The surface that this nanobody came to cover was mostly helical, with a few loop residues and a mixture of charged, polar and hydrophobic side chains. It belonged to a helix-turn-helix domain-containing protein from Lactobacillaceae. Every structure and binding effect described here was predicted by computer, and none was measured in a laboratory.

The target sequence: MDDAEKYLRTRSQQDPEFASDYKQAKLNQQLGYAVWQLRNDMGLSVKDFAVKIGQTEQEVSAMEDGSKELTVKELAQIAEKTQRKINFQFS

The starting nanobody: QVQLQESGGGLVQAGGSLRLSCKASGISFKIFIITWYRQAPGKERELVALILSNGRAETVDSVKGRFTISRDNVQNTVYLEMNNLKPEDTAVYYCNALLFYGGLKYWGQGTQVTVSS

Structure prediction before any mutation:
């Protein structure tokens, strides 16, 4: 386990507010990475993808870098505009 | 190509201040957890501070109140502001970028910080 990962795990056990922030940041990164993968699988630039899904380049960049908290509605709109299906599950 | 470049190290008197920078090319720091480590001669490398992608900053107890980590996503740079430096802070300081879900990890070359008494 990486030293940073050990620190983050220990810190999360000690501080519920930190744990919540960390979990949210991690989820935002996962969703952003999924959007990034979709765009790259389609071979599109940030600009062209933004046009395709009806968003600004700034909004797409924020999705991909994890700084934006994506809603289910936004994910559904991305899927519709790109002819893809969404699957998710609780584990 | 991904490169992390640390800068801002040097020789400083005890009680002084330094500001370290870690500038990235080839990746966007926004999605990474950025960590500062240090390694003193004959010692194991130790974590000093980190900053989450959402901006949440953390420092270890030994430097709490003296060191501050921050990020500037426009400049793609992370900073470590070091105040009230002590001789025991003498070390090579390394910047590290970590992406959890991809397992990607990048290291900088290190920058020497020397604190004289």

Each round made one or two substitutions in the template, meaning the best design so far, and compared the variant with it. The first template was the starting nanobody, which could not be placed on the target with confidence.

Round 1 made Y101L in the binder's CDR3, and the variant came out level in the prediction. Leucine kept the position hydrophobic while giving up tyrosine's ring and hydroxyl. Neither version had a reliable pose, so there were no contacts to compare, and the template stayed as it was.

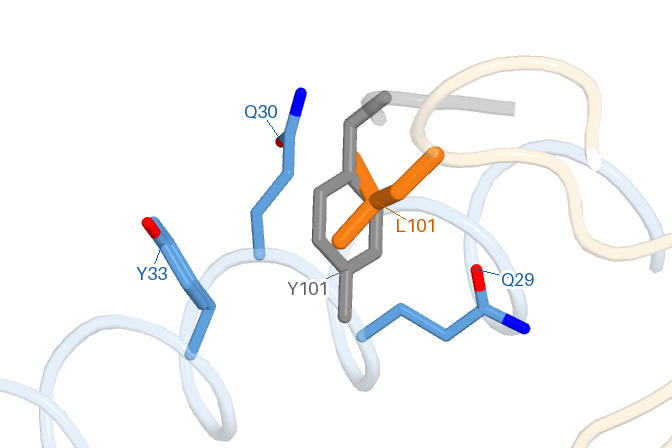
Y101L is shown near target Q29, Q30 and Y33, with the old side chain gray, the new one orange and target residues blue. Throughout, dashed lines are the polar contacts of just the one model drawn; the discussion ignores those that don't recur across predictions.

Round 2 tried K105E, also in CDR3, and produced a better predicted binder. The complex now had a credible pose, although the new glutamate made no consistent contact with the target. Replacing a positive charge with a negative one may have altered the loop's conformation or longer-range electrostatics, but the contacts did not explain the gain. This variant became the template.

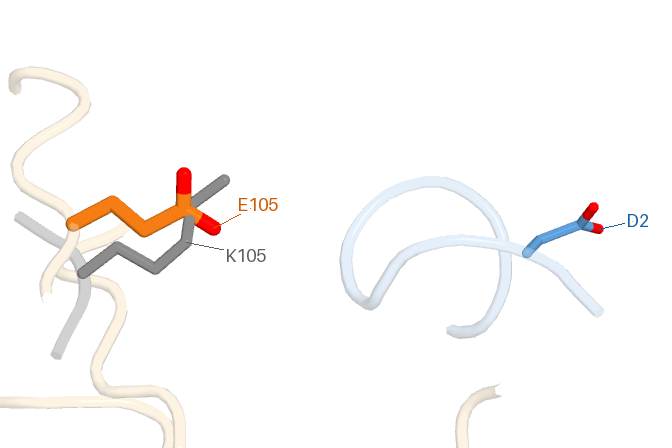
K105E is shown with target D2.

Round 3 combined E58D in CDR2 with Y101L, and the pair underperformed in silico. In the template, binder E58 formed a salt bridge with target R11, hydrogen-bonded to target Y7 and lay against the rings of Y7 and F18. Binder Y101 rested on target Q30 and Y33. With both side chains made smaller, the pose became uncertain again, and the loss could not be assigned to either substitution.

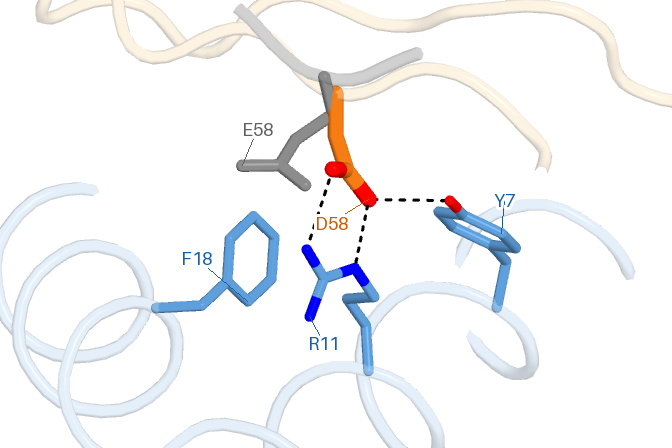
E58D is shown with target Y7, R11 and F18.

In round 4, E58D alone was predicted to bind worse than the template. Aspartate carries the same charge as glutamate on a chain one carbon shorter, and it kept the salt bridge to target R11, the hydrogen bond to Y7 and the packing against Y7 and F18. The shorter reach may have strained those interactions in this template, though the contacts themselves showed no cause.

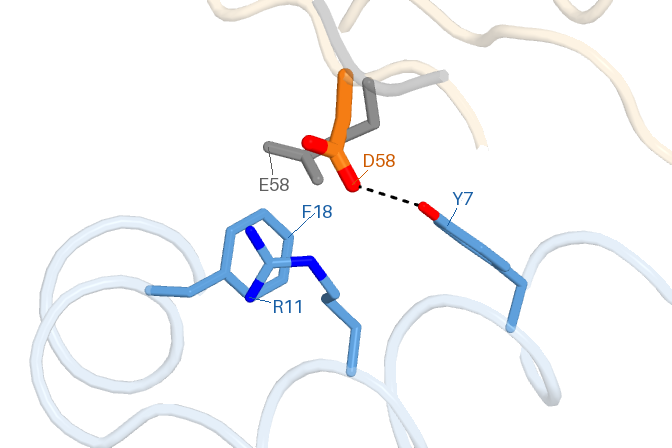
Target Y7, R11 and F18 are drawn around E58D.

Round 5 introduced F100L in CDR3, which left predicted binding about the same. The phenylalanine had only grazed target E5 and Y22, whereas the leucine packed against Y22 and K26 and made a backbone hydrogen bond with target Q29. Meanwhile, binder L52 lost its contact with target Y22, so gains and losses may have cancelled. The substitution was not kept.

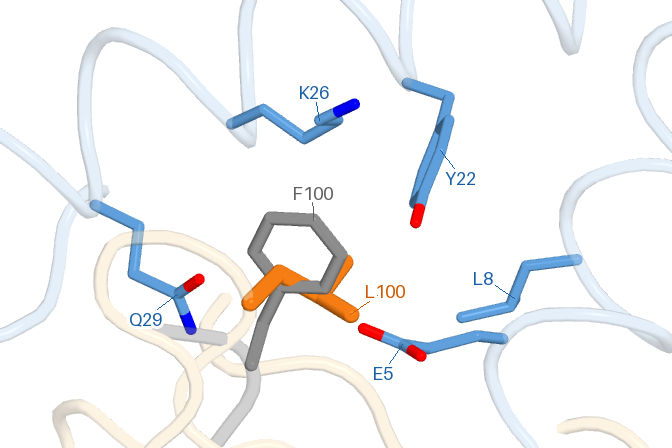
F100L is shown among target E5, L8, Y22, K26 and Q29.

Round 6 paired F29S with K30H in CDR1, and the variant came out far ahead in the prediction. Binder F29 had found no stable partner, while K30 lay against target D65. Afterwards, the small S29 took over the place beside D65, and H30 settled against target Y33 and W36. Binder F32 also gained packing against target Y22, A25 and K26, although binder Y101 lost touch with target Q30.

A histidine ring can sit well against aromatic side chains, and removing an unengaged phenylalanine may have let the loop fit more closely. Because the substitutions arrived together, the credit belonged to the pair. Both joined K105E in the new template.

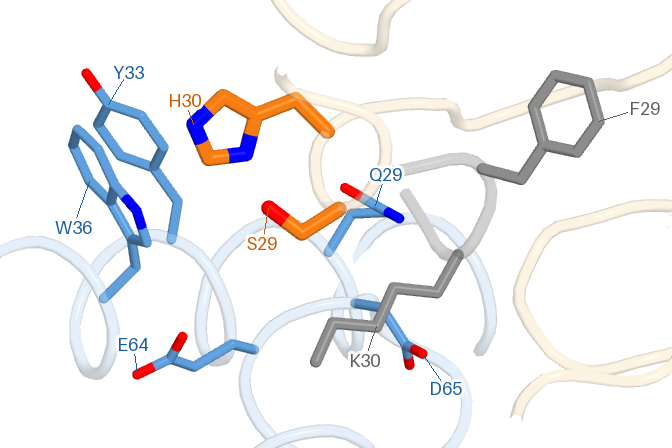
F29S and K30H are shown with target Q29, Y33, W36, E64 and D65, with the earlier binder laid onto the variant's pose.

In round 7, T35I in CDR1 together with F100L gave a poorer predicted binder. Binder T35 had packed against target A4, which the bulkier isoleucine hardly reached, while L100 kept the phenylalanine's contacts with target K26, Q29 and Q30. Backbone hydrogen bonding to target Q29 shifted from binder I31 to S29 and H30. Binder I33 lost target L8, and binder Y37 lost its hydrogen bond to the A4 backbone. A disturbed fit around A4 was a plausible cause, but neither substitution was tested alone on this template.

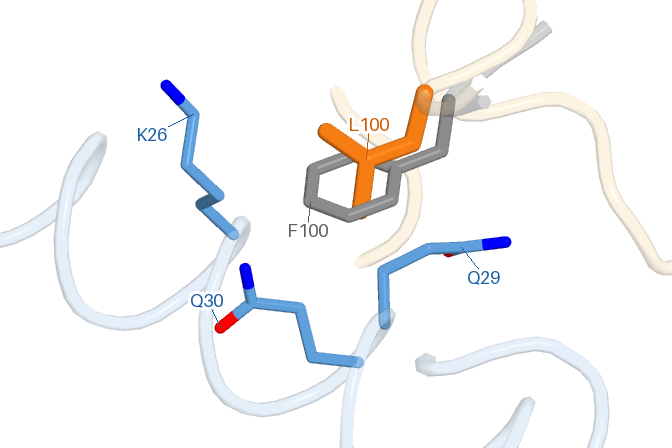
F100L is shown beside target K26, Q29 and Q30.

Round 8 brought in S53T in CDR2 and E105Y, making the nanobody less likely to bind, by the model. Threonine preserved the serine's hydrogen bond to target Q29 but not its packing there, and neighbouring binder L52 lost contact with target A25. Position 105 only brushed target D2 with either side chain, while binder Y37 gained a hydrogen bond to D2. The extra methyl group may have crowded CDR2, or the loss of the glutamate may have mattered.

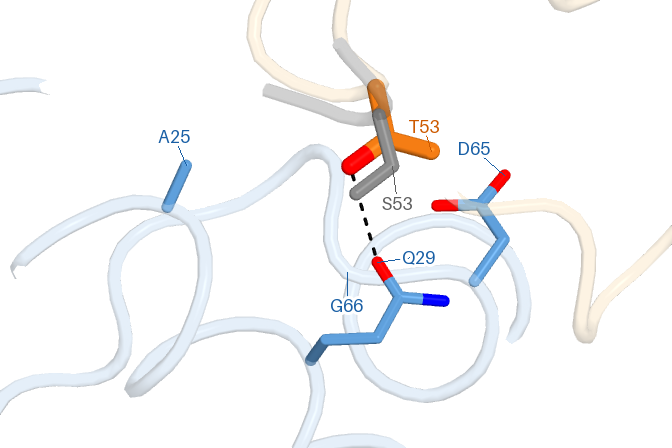
S53T is shown with target A25, Q29, D65 and G66.

Round 9 tested I33L in CDR1, and the prediction was essentially unchanged. Isoleucine had packed against target L8, whereas its differently branched isomer only skimmed A4 and L8. Binder Y37 and L50 lost contacts around target D3 and A4, but binder N54 gained a hydrogen bond to the backbone of target D21, perhaps in compensation. The template kept I33.

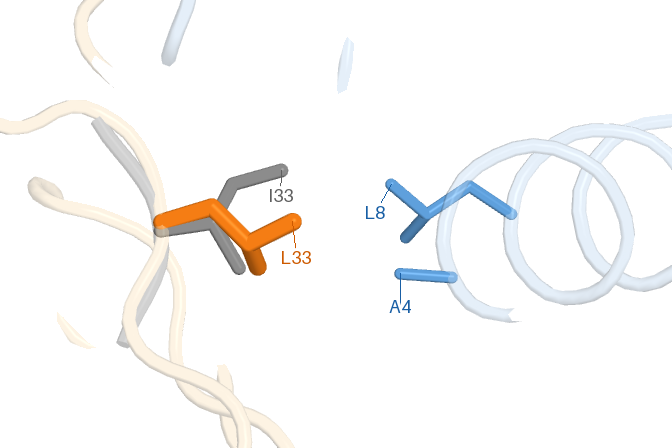
I33L is shown next to target A4 and L8.

Round 10 joined E58D to F100Q, and the result came out behind in the prediction. Aspartate again held on to target Y7, R11 and F18. Glutamine at binder position 100 touched only target Q29, where phenylalanine had spanned K26, Q29 and Q30. A broad hydrophobic side chain can cover the carbon-rich stems of such polar residues, so losing that cover was a reasonable suspect, although this round alone could not separate the two changes.

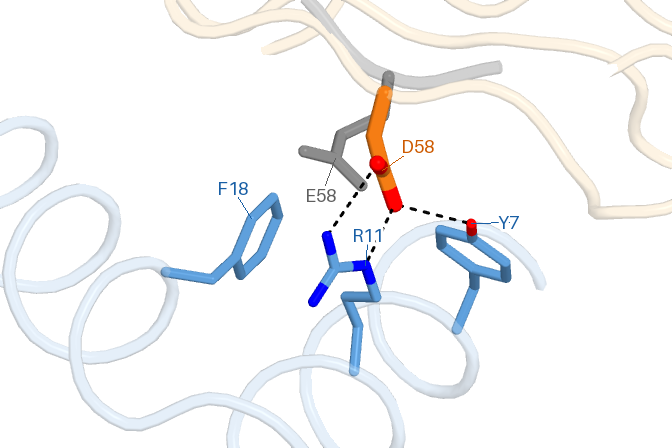
The E58D substitution is drawn with target Y7, R11 and F18.

In round 11, S29L with E58D was predicted to bind far worse. Position 58 kept its partners, but CDR1 was rearranged. Leucine did not maintain the serine's contact with target D65, and binder H30 and I31 lay against that aspartate instead. H30 thereby left target Y33 and W36, and binder F32 lost target Y22. A larger, greasy side chain probably suited the acidic neighbourhood poorly, undoing much of the packing gained in round 6.

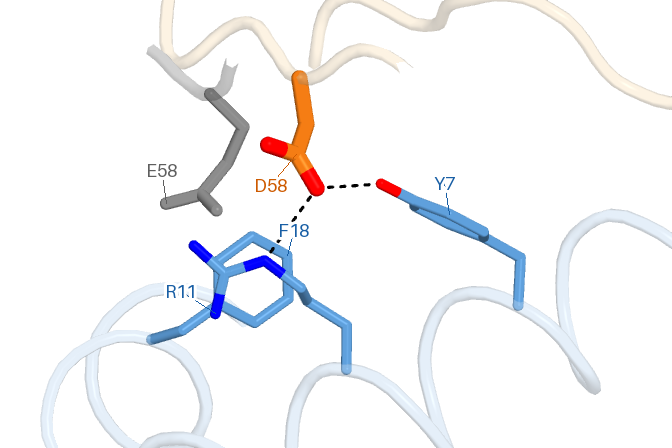
Binder substitution E58D appears alongside target Y7, R11 and F18.

Round 12 made S29G, which performed on a par with the template in silico. Glycine gave up the contact with target D65, and the rest of the interface held. That contact therefore seemed dispensable. Taken with the phenylalanine and leucine variants, this suggested that binder position 29 mainly needed to be small. Serine stayed in the template.

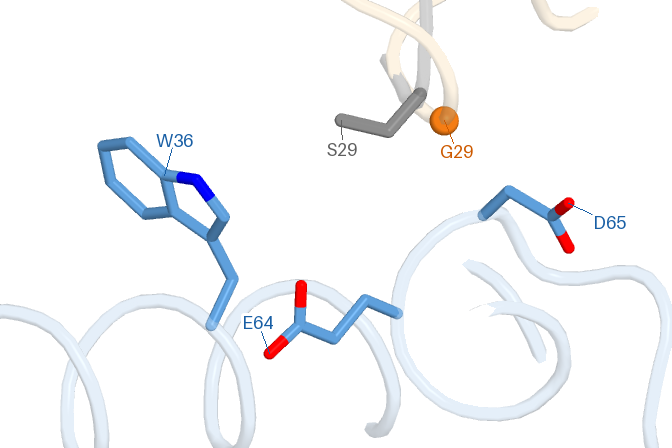
S29G is shown near target W36, E64 and D65.

Round 13 applied E58D alone to the current template, and predicted binding was about the same. Aspartate retained the interactions with target Y7, R11 and F18. Elsewhere, binder N54 and V60 gained contacts with target D21 and Y7 respectively, while binder L50 lost target A4 and binder K64 came near the like charge of R11. The substitution was not adopted.

The contrast with round 4 showed that one substitution could fare differently in different templates. It also pointed to F100Q and S29L as the likelier sources of the losses in rounds 10 and 11, whether by themselves or in combination with the aspartate.

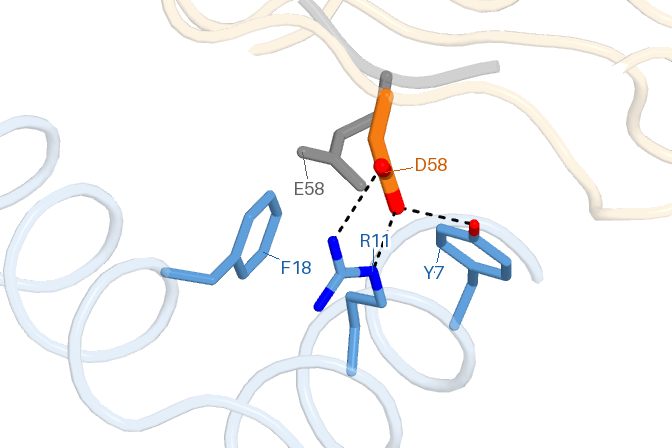
E58D is pictured with target residues Y7, R11 and F18.

Round 14 placed L52K and T59L in CDR2, yielding a far poorer predicted binder. Binder L52 had nestled among target L8, Y22 and A25, while T59 made only glancing contact with target Y7. The variant had no dependable pose. Burying a lysine's charge in a hydrophobic patch is usually costly, which made L52K the more likely cause, though it was not tested separately.

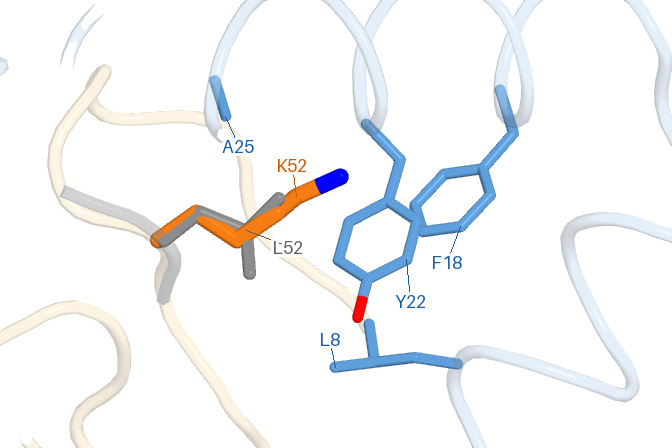
L52K is shown with target L8, F18, Y22 and A25, with the variant laid onto the template's pose.

In round 15, L98K and Y101F in CDR3 came out neither ahead nor behind in the prediction. Leucine had packed against target E5, and lysine formed salt bridges with both D2 and E5. Phenylalanine kept the tyrosine's contact with target Y33, suggesting that this packing did not need the hydroxyl. However, binder I33 lost target L8, and binder Y37 lost its hold on D3 and A4. Those losses, or the cost of stripping water from charged groups, may have offset the salt bridges. Neither substitution was carried forward.

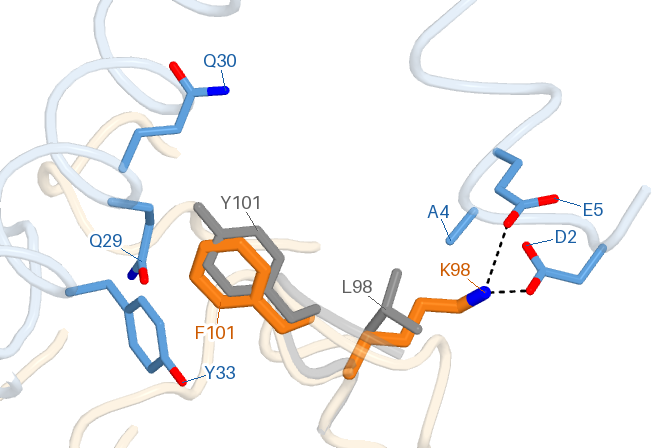
L98K and Y101F are shown with target D2, A4, E5, Q29, Q30 and Y33.

Round 16 reversed a charge with E58R, and the variant underperformed by a wide margin in silico. Arginine still touched target F18, but it lost the hydrogen bond to Y7 and the salt bridge to R11, pairing instead with target D15 and D21. Binder L52 also lost target L8, and binder F100 lost target K26. The long, positive side chain was probably repelled by R11 and shifted the interface, at a cost that its new salt bridges did not repay.

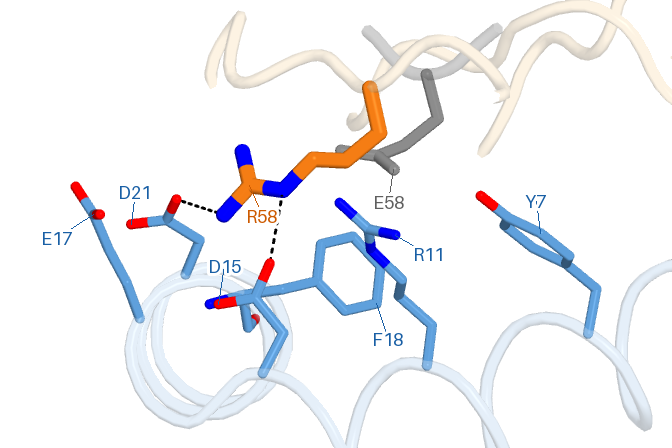
E58R is shown among target Y7, R11, D15, E17, F18 and D21.

Round 17 combined I31R in CDR1 with S53G, and the nanobody was far less likely to bind, by the model. Binder I31 had made a backbone hydrogen bond to target Q29. Arginine instead lay against target W36, E64 and D65, forming a salt bridge with E64 but approaching the positive target R39. Glycine lost the serine's hydrogen bond to Q29, and binder H30 moved from target Y33 and W36 to D65. The pair thus disrupted both the bonds to Q29 and the aromatic packing, either of which could have contributed.

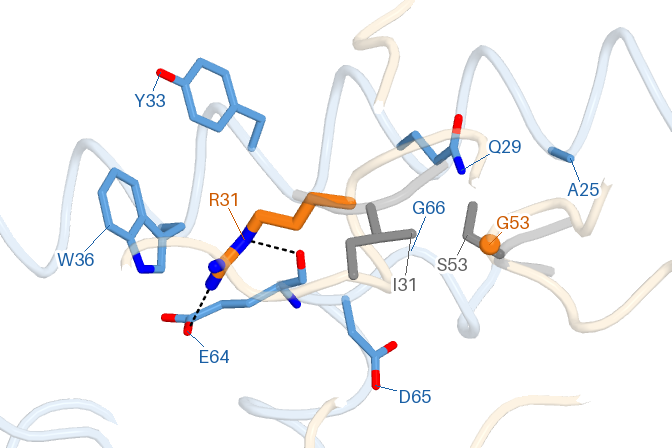
I31R and S53G are shown with target A25, Q29, Y33, W36, E64, D65 and G66.

The best design overall was the template from round 6, which carried F29S, K30H and K105E. It had a confidently modelled interface and was predicted to bind far better than the starting nanobody.

Its sequence: QVQLQESGGGLVQAGGSLRLSCKASGISSHIFIITWYRQAPGKERELVALILSNGRAETVDSVKGRFTISRDNVQNTVYLEMNNLKPEDTAVYYCNALLFYGGLEYWGQGTQVTVSS

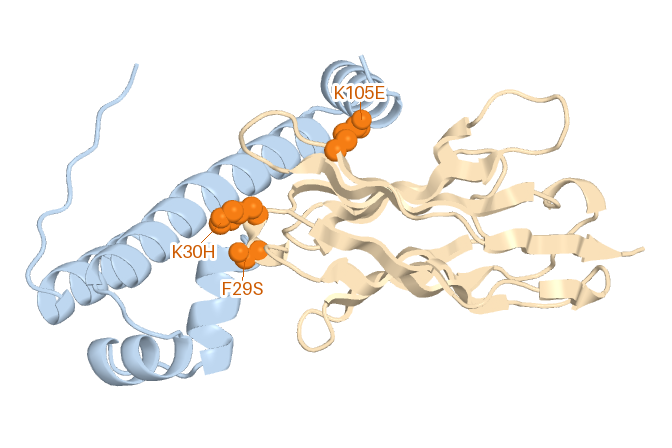
The whole final complex is shown with the target pale blue, the binder pale orange and the side chains changed by F29S, K30H and K105E as orange spheres.

Against this target, the predictions favored a CDR1 with a small residue at position 29, histidine at 30 against target Y33 and W36, and F32 lying across target Y22, A25 and K26. In CDR2 they favored hydrophobic L52 on target L8, Y22 and A25, and an acid at 58 facing target R11 and Y7, with glutamate the safer choice across templates. Binder S53 and the I31 backbone held target Q29, while binder T35, Y37, L47 and L50 covered the region around target A4. In CDR3, phenylalanine or leucine appeared to suit position 100, a ring at 101 kept contact with target Y33, and glutamate was preferred to lysine at 105 for no evident structural reason.

The predictions disfavored variants that put bulk at binder position 29, a positive charge at 31, 52 or 58, or glutamine at 100, although of these only E58R was tested alone. New salt bridges brought no predicted gain when they came at the expense of existing packing and hydrogen bonds.